The nanobody (VHH) described here covered a largely hydrophobic helical face of an acyl-CoA thioesterase domain-containing protein from an unclassified Rhodococcus, together with a neighbouring strand and loop.

Target sequence: MDDDTVVDAPIRRFWFRAEPLGHSAPQNLHRAIVAFASDRSLLPVIAKTRGDLGSAGEQKVASVDHALWFHQDVQIGEWLLYVQDSPHSAARGLGTARGLIYSCTGDLIATVTQQGFRQ

Starting nanobody: QVQLVETGGGLVQPGGSLRLSCTASGFTSDYELFTWYRQAPGKQRELVAVIDTRTGTINYTDSVRGRFTISRDNTKNMVYLQMNSLKPEDTAVYYCNVIFRGSWGQGTQVTVSS

Predicted starting complex, target first:
Amino acid sequence: MDDDTVVDAPIRRFWFRAEPLGHSAPQNLHRAIVAFASDRSLLPVIAKTRGDLGSAGEQKVASVDHALWFHQDVQIGEWLLYVQDSPHSAARGLGTARGLIYSCTGDLIATVTQQGFRQ
Amino acid sequence: QVQLVETGGGLVQPGGSLRLSCTASGFTSDYELFTWYRQAPGKQRELVAVIDTRTGTINYTDSVRGRFTISRDNTKNMVYLQMNSLKPEDTAVYYCNVIFRGSWGQGTQVTVSS
């Protein structure tokens, strides 16, 4: 039976952290690294939702945009949980990925969205 | 696996300058964060500077902002740290690294002393 309230999409989740930055590192440095991590790892969930199981080398998915909202300060040296899904994906054109980044204590640190384009 | 070799360290007087170089190899990606860290004796390693290879965005820790400049050449194999207005507090072993790749080189010693 069809469930059309939410597109069934793979969920991808993993823990990440970087080497501690040192006591005096400013918050914008932590945030820059989180932004990098959020961007580099999100496109695969779009490809996964489209069913691209092989090497995926025959498909090109390129980022069109990336948006990130920080809800609170972050420490990149502490474990963070990135939960990703792709609520919209077409065989061609734009697919949307989203992510939530949590602290190890369960606080929502950031919300992420990204569109990818398949030619 | 990324391989990192740092060079350019040395002994310099306060107010002097040094340029560190990092040769990096073993990359399979053109989207990386290159970093310089440093570790003074008895202290934890701390981030100094980072450059994003896709956007060119650069960030520094506050203690070096305005004095140090991170850069890379157009071949993407070399990362530099130009250190000006050096202070005794900058004395440390300096390491380059690539965020989330986990490899560390031997580092290069910088000593700022009169």

Numbering runs sequentially along each chain, without an antibody scheme. All structures and outcomes were computed, and none was confirmed by experiment.

At the start, the binder's F100 in CDR3 lay among target F16, R17, A18, I33, F36 and A37, flanked by binder L33 and I99. Binder E32 and R54 formed salt bridges with target R40 and D39, while framework residues met the target loop at E19 and L21. Each design was compared with the parent, the best sequence up to that point.

Y31L+E32Y+L33G+F100H was far less likely to bind, by the model, and could not be placed reliably. It removed the binder's polar links to target D39 and R40, stripped away the leucine covering target I33 and F36, and put a more polar ring at position 100. Any of these could have contributed.

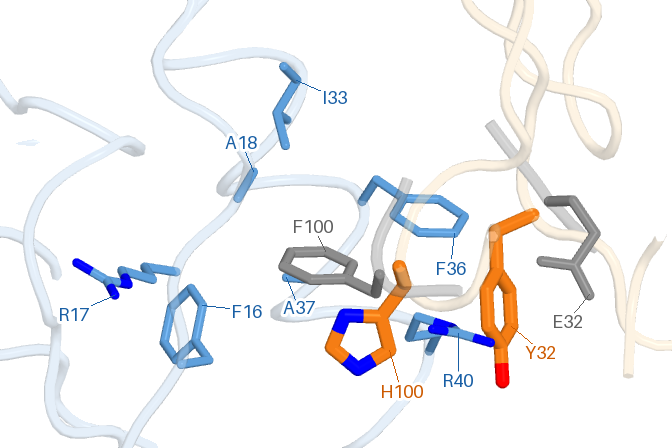
F100H and E32Y laid onto the parent's pose near target F16, F36 and R40, with old side chains gray, new ones orange and target residues blue. The close-ups each come from a single predicted structure, whose polar contacts are dashed; the discussion ignores those that don't recur across predictions.

With Y31E+E32N+D52Q+R101S, predicted binding was improved, and this became the parent. In CDR3, R101S removed a positive charge close to target R40, and in CDR2, Q52 rested more fully against target F36 than the aspartate had. These gains may have outweighed the apparent costs in CDR1, where the salt bridge to R40 disappeared and E31 replaced the tyrosine's packing and hydrogen bond with a like charge beside target D39.

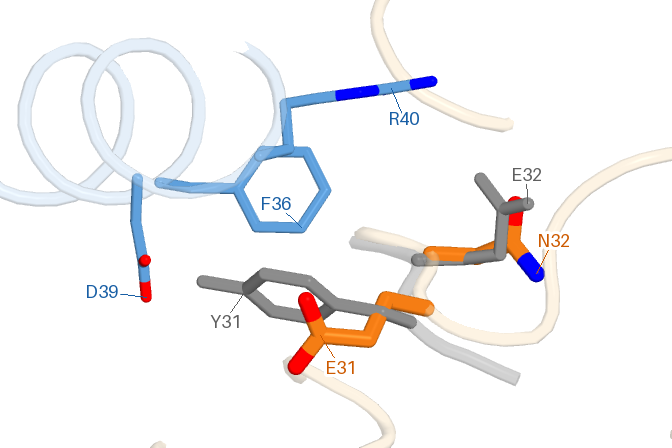
Y31E and E32N beside target F36, D39 and R40.

L33I+R54E+I99S+F100G lowered predicted affinity sharply, leaving no dependable pose. Serine and glycine offered little to replace the CDR3 side chains that had covered target A18, I33 and F36. R54E also put an acid where the binder had paired with target D39, probably turning attraction into repulsion.

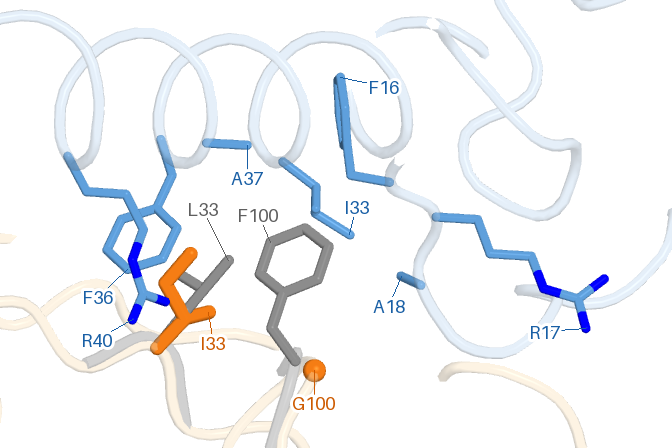
F100G and L33I overlaid on the parent's pose, with target F16, I33 and F36.

Predicted binding was essentially unchanged by S29F+D30S+F34L+Q52W, so the parent stayed. The three CDR1 positions made no lasting contact before or after. The tryptophan reached target D39 as well as F36, and binder N32 gained a hydrogen bond to target R40, while binder F100 exchanged target I33 for I76. The rearrangement brought no net benefit.

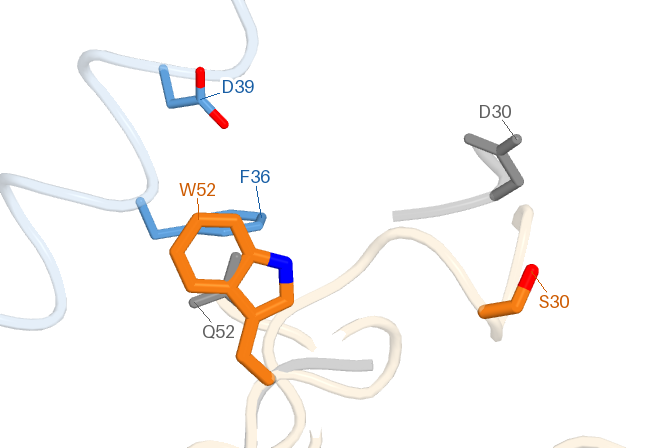
Q52W and D30S, with target F36 and D39.

The modelled interaction got much weaker with L33I+V50I+R54L+I99P, and its geometry was uncertain. Leucine could not keep the salt bridge from binder R54 to target D39. Proline, replacing the isoleucine against target A18 and I33, may also have distorted the CDR3 backbone just before F100.

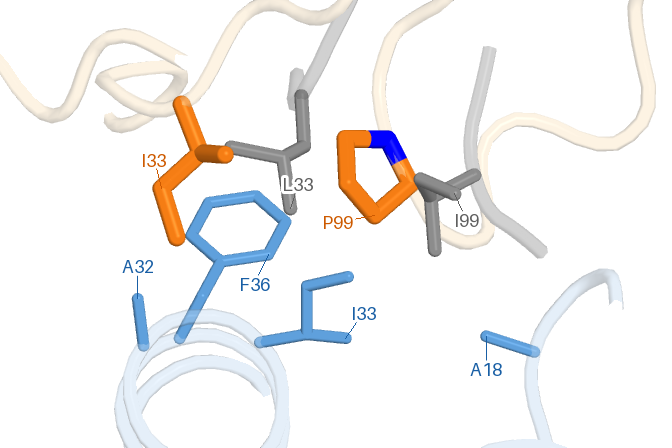
L33I and I99P near target A18, A32, I33 and F36.

I58T+G102S raised predicted affinity and was carried forward. Neither position, in CDR2 and CDR3 respectively, touched the target consistently before or after. Binder I99 gained target F36, while F100 lost target I33. A shift in loop shape is possible, but the contacts did not explain the improvement.

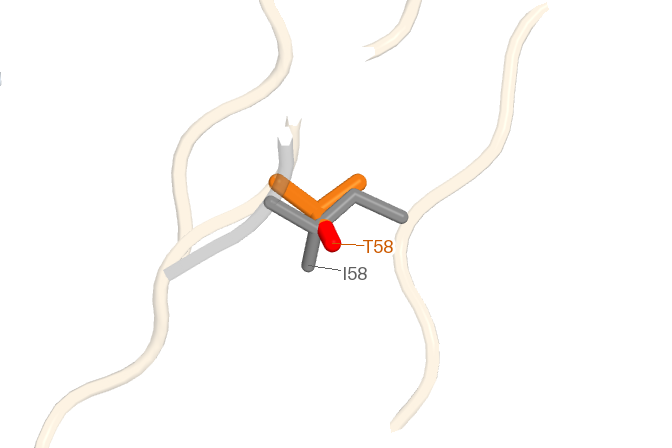
I58T, with no target residue near enough to be drawn.

S29F+F34M+T53P was more likely to bind, by the model, and became the next parent. Only the CDR2 proline met the target, settling against F36, where its nonpolar ring plausibly suited the aromatic surface. Binder Q52 moved from F36 to a hydrogen bond with the backbone of target A32, N32 bonded to target R40, and F100 regained target I33. Framework Y37 lost its contacts with target E19. The proline was an appealing explanation, though it was never tested alone.

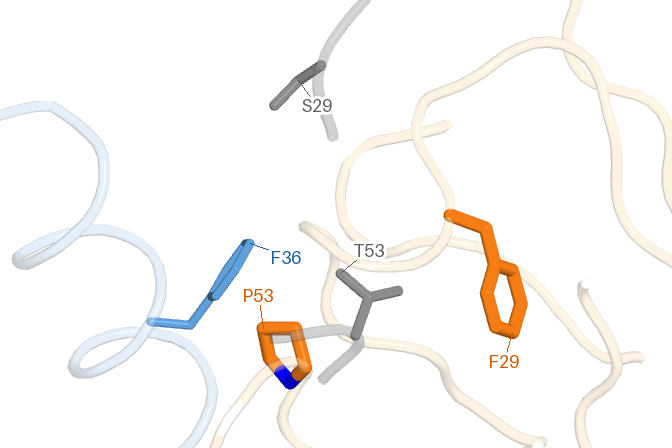
T53P and S29F, with target F36.

After E31W+P53G+N59R+S101D, predicted binding was greatly reduced and no reliable pose emerged. Glycine removed the ring that had met target F36, and a long, charged arginine replaced binder N59 against the small target A32. D101 may also have been repelled by target E19, which the serine had grazed.

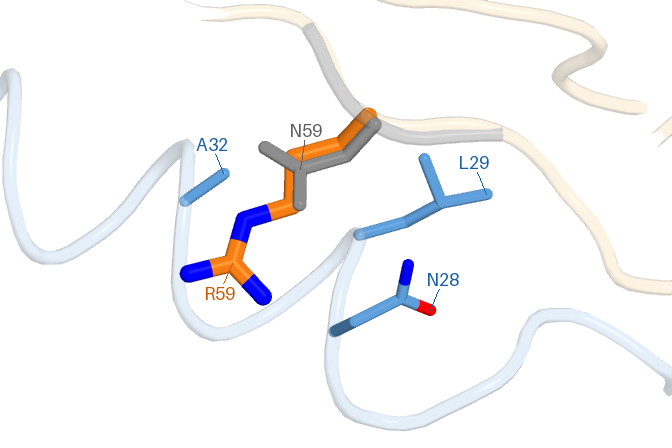
N59R laid onto the parent's pose beside target N28, L29 and A32.

Predicted affinity decreased steeply with L33M+V50I+I99P+F100Y. Methionine kept the leucine's contacts, and binder I50 extended from target L29 to A32 and I33, but CDR3 lost most of its hold. P99 retained only target F36, and Y100 only target A37. The added hydroxyl may have fitted this nonpolar site poorly, or the proline may have displaced the loop.

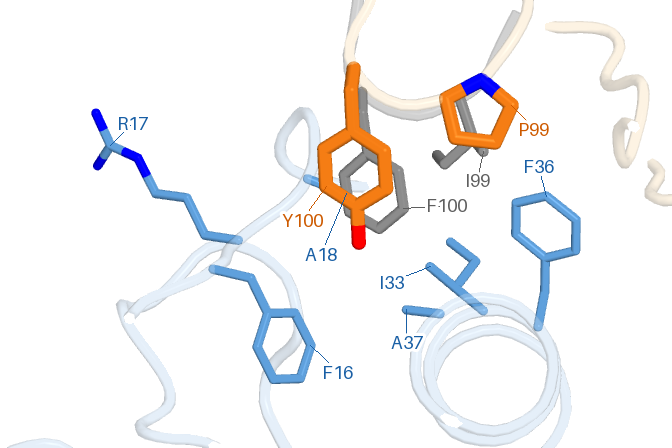
F100Y and I99P, with target F16, A18, I33, F36 and A37.

For R54D+I99R+F100Y+S102Q, the modelled interaction was far weaker, with no trustworthy placement. The binder now offered an acid in place of the arginine paired with target D39, and a charge in place of the isoleucine against target A18, I33 and F36. Both were likely mismatches, so the tyrosine's own effect remained unclear.

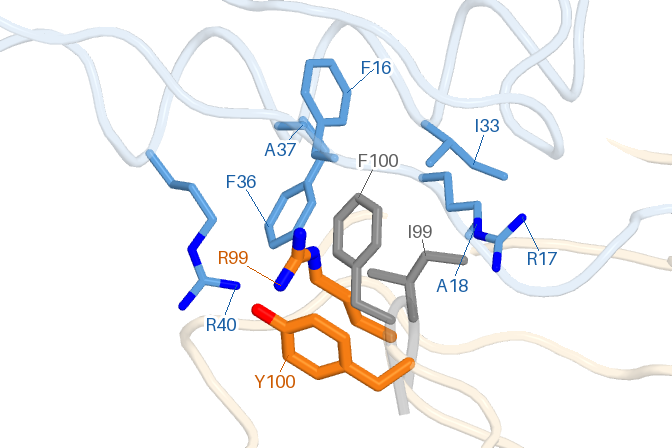
F100Y and I99R overlaid on the parent's pose near target A18, I33, F36 and R40.

L33H+P53F+I99R also made binding much less likely, by the model, and yielded no settled pose. All three original side chains had touched target F36. Although binder F100 was retained, polar or charged neighbours and a bulkier residue at 53 probably disrupted the close fit around that ring.

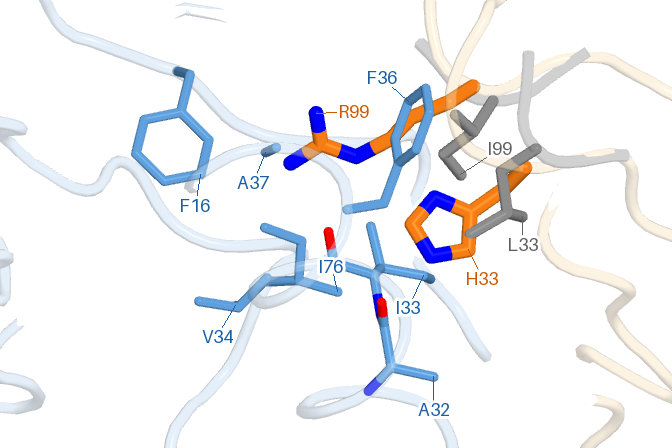
I99R and L33H laid onto the parent's pose around target I33, F36 and A37.

N32D+F100L+S102I brought a large drop in predicted affinity. Binder D32 turned the hydrogen bond with target R40 into a salt bridge, but L100 reached only target A18, suggesting that leucine could not fill the phenylalanine's place. Binder Q52 and R54 also lost their bonds to target A32 and D39, and renewed contact between framework Y37 and target E19 did not compensate.

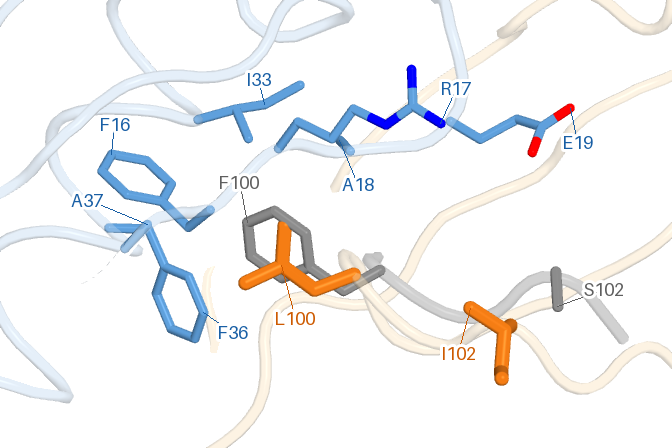
F100L and S102I, with target F16, A18, E19, I33 and F36.

Predicted binding was reduced with D30S+Q52K+T57S. Binder positions 30 and 57 stayed clear of the target, while the lysine only brushed target A32, losing the glutamine's hydrogen bond to its backbone. The salt bridge from binder R54 to target D39 went too, so a loosened CDR2 was the likeliest cause.

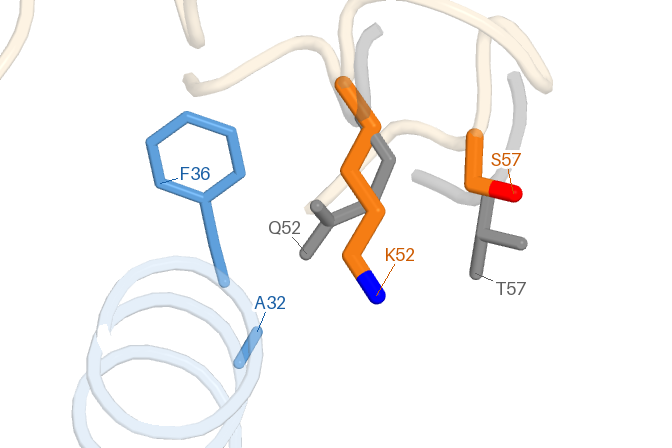
Q52K and T57S, with target A32 and F36.

The modelled interaction weakened with N32G+L33A+I99V, which shortened three side chains. Glycine gave up the hydrogen bond to target R40, alanine lost target I33, and valine lost target A18. Binder V50 and F100 also slipped off target L29 and I33 respectively. Staying nonpolar at 33 and 99 was apparently insufficient without the original reach.

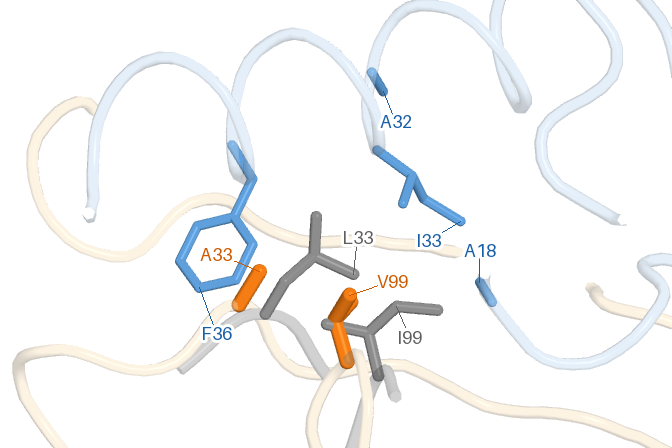
I99V and L33A beside target A18, A32, I33 and F36.

Q52W+I99V had lower predicted affinity. The tryptophan spread over target L29, A32 and I33 but gave up the backbone hydrogen bond, while the valine made only glancing contacts. Binder V50, R54 and D62 lost their partners, although framework Y37 gained some. Q52W had appeared in a neutral design on an earlier parent, so either the valine or the changed surroundings could have mattered.

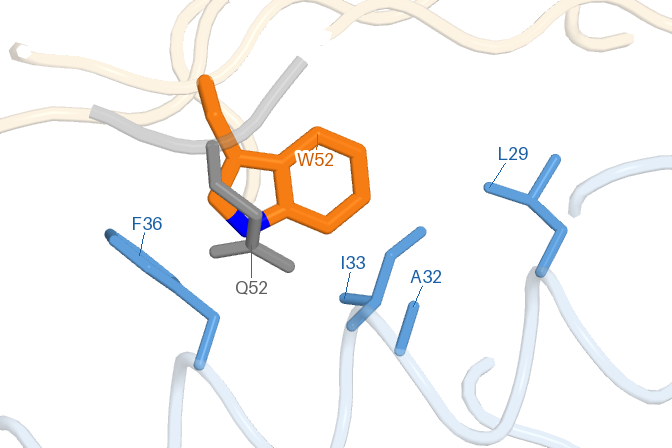
Q52W against target L29, A32, I33 and F36.

With N32E+F100K+S101T, predicted affinity fell markedly and the complex could not be modelled with confidence. Glutamate could in principle have paired with target R40, but lysine put a flexible, charged chain in the mostly nonpolar site of binder F100, probably the more damaging edit.

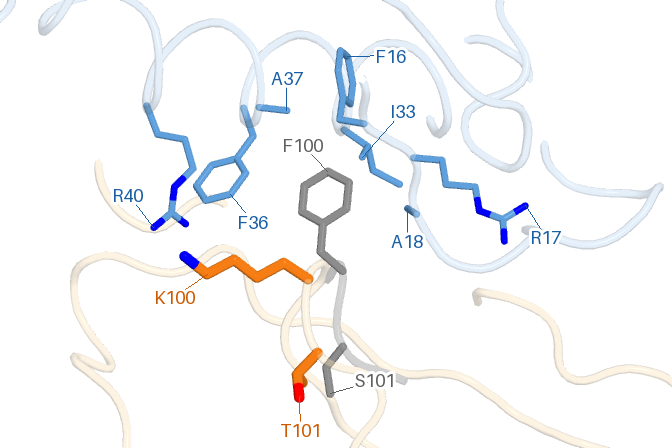
F100K and S101T overlaid on the parent's pose near target F16, F36, A37 and R40.

The best design overall carried S29F+Y31E+E32N+F34M+D52Q+T53P+I58T+R101S+G102S. Its interface was confidently modelled, and its predicted binding was much better than that of the starting nanobody.

Final nanobody: QVQLVETGGGLVQPGGSLRLSCTASGFTFDENLMTWYRQAPGKQRELVAVIQPRTGTTNYTDSVRGRFTISRDNTKNMVYLQMNSLKPEDTAVYYCNVIFSSSWGQGTQVTVSS

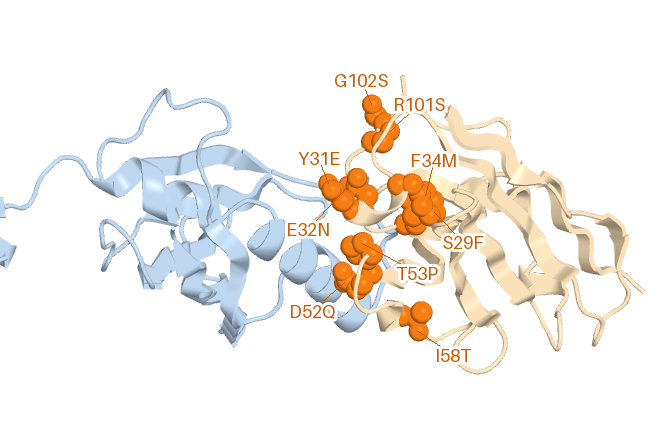
The final complex, with the target pale blue, the binder pale orange and side chains that differ from the start as orange spheres.

Taken together, the predictions favored close hydrophobic coverage of target A18, I33 and F36, with phenylalanine at binder position 100, isoleucine at 99 and leucine at 33. Every design that altered one of these fared worse, though none altered it alone. Around that core, they favored a compact proline at 53 against F36, arginine at 54 opposite target D39, and neutral amides at 52 and 32 bonding to the target's A32 backbone and R40. Binder V50 and N59 covered target L29 and A32, while the unedited framework residues L47, Y60, D62 and W104 met target L21, N28, P26 and E19.

The predictions argued against charged, polar or shortened side chains in the core, proline at 99 and acids at 54, and more tentatively against arginine at 101 near target R40. Extra bulk or a new salt bridge at the edge did not make up for losing the central fit.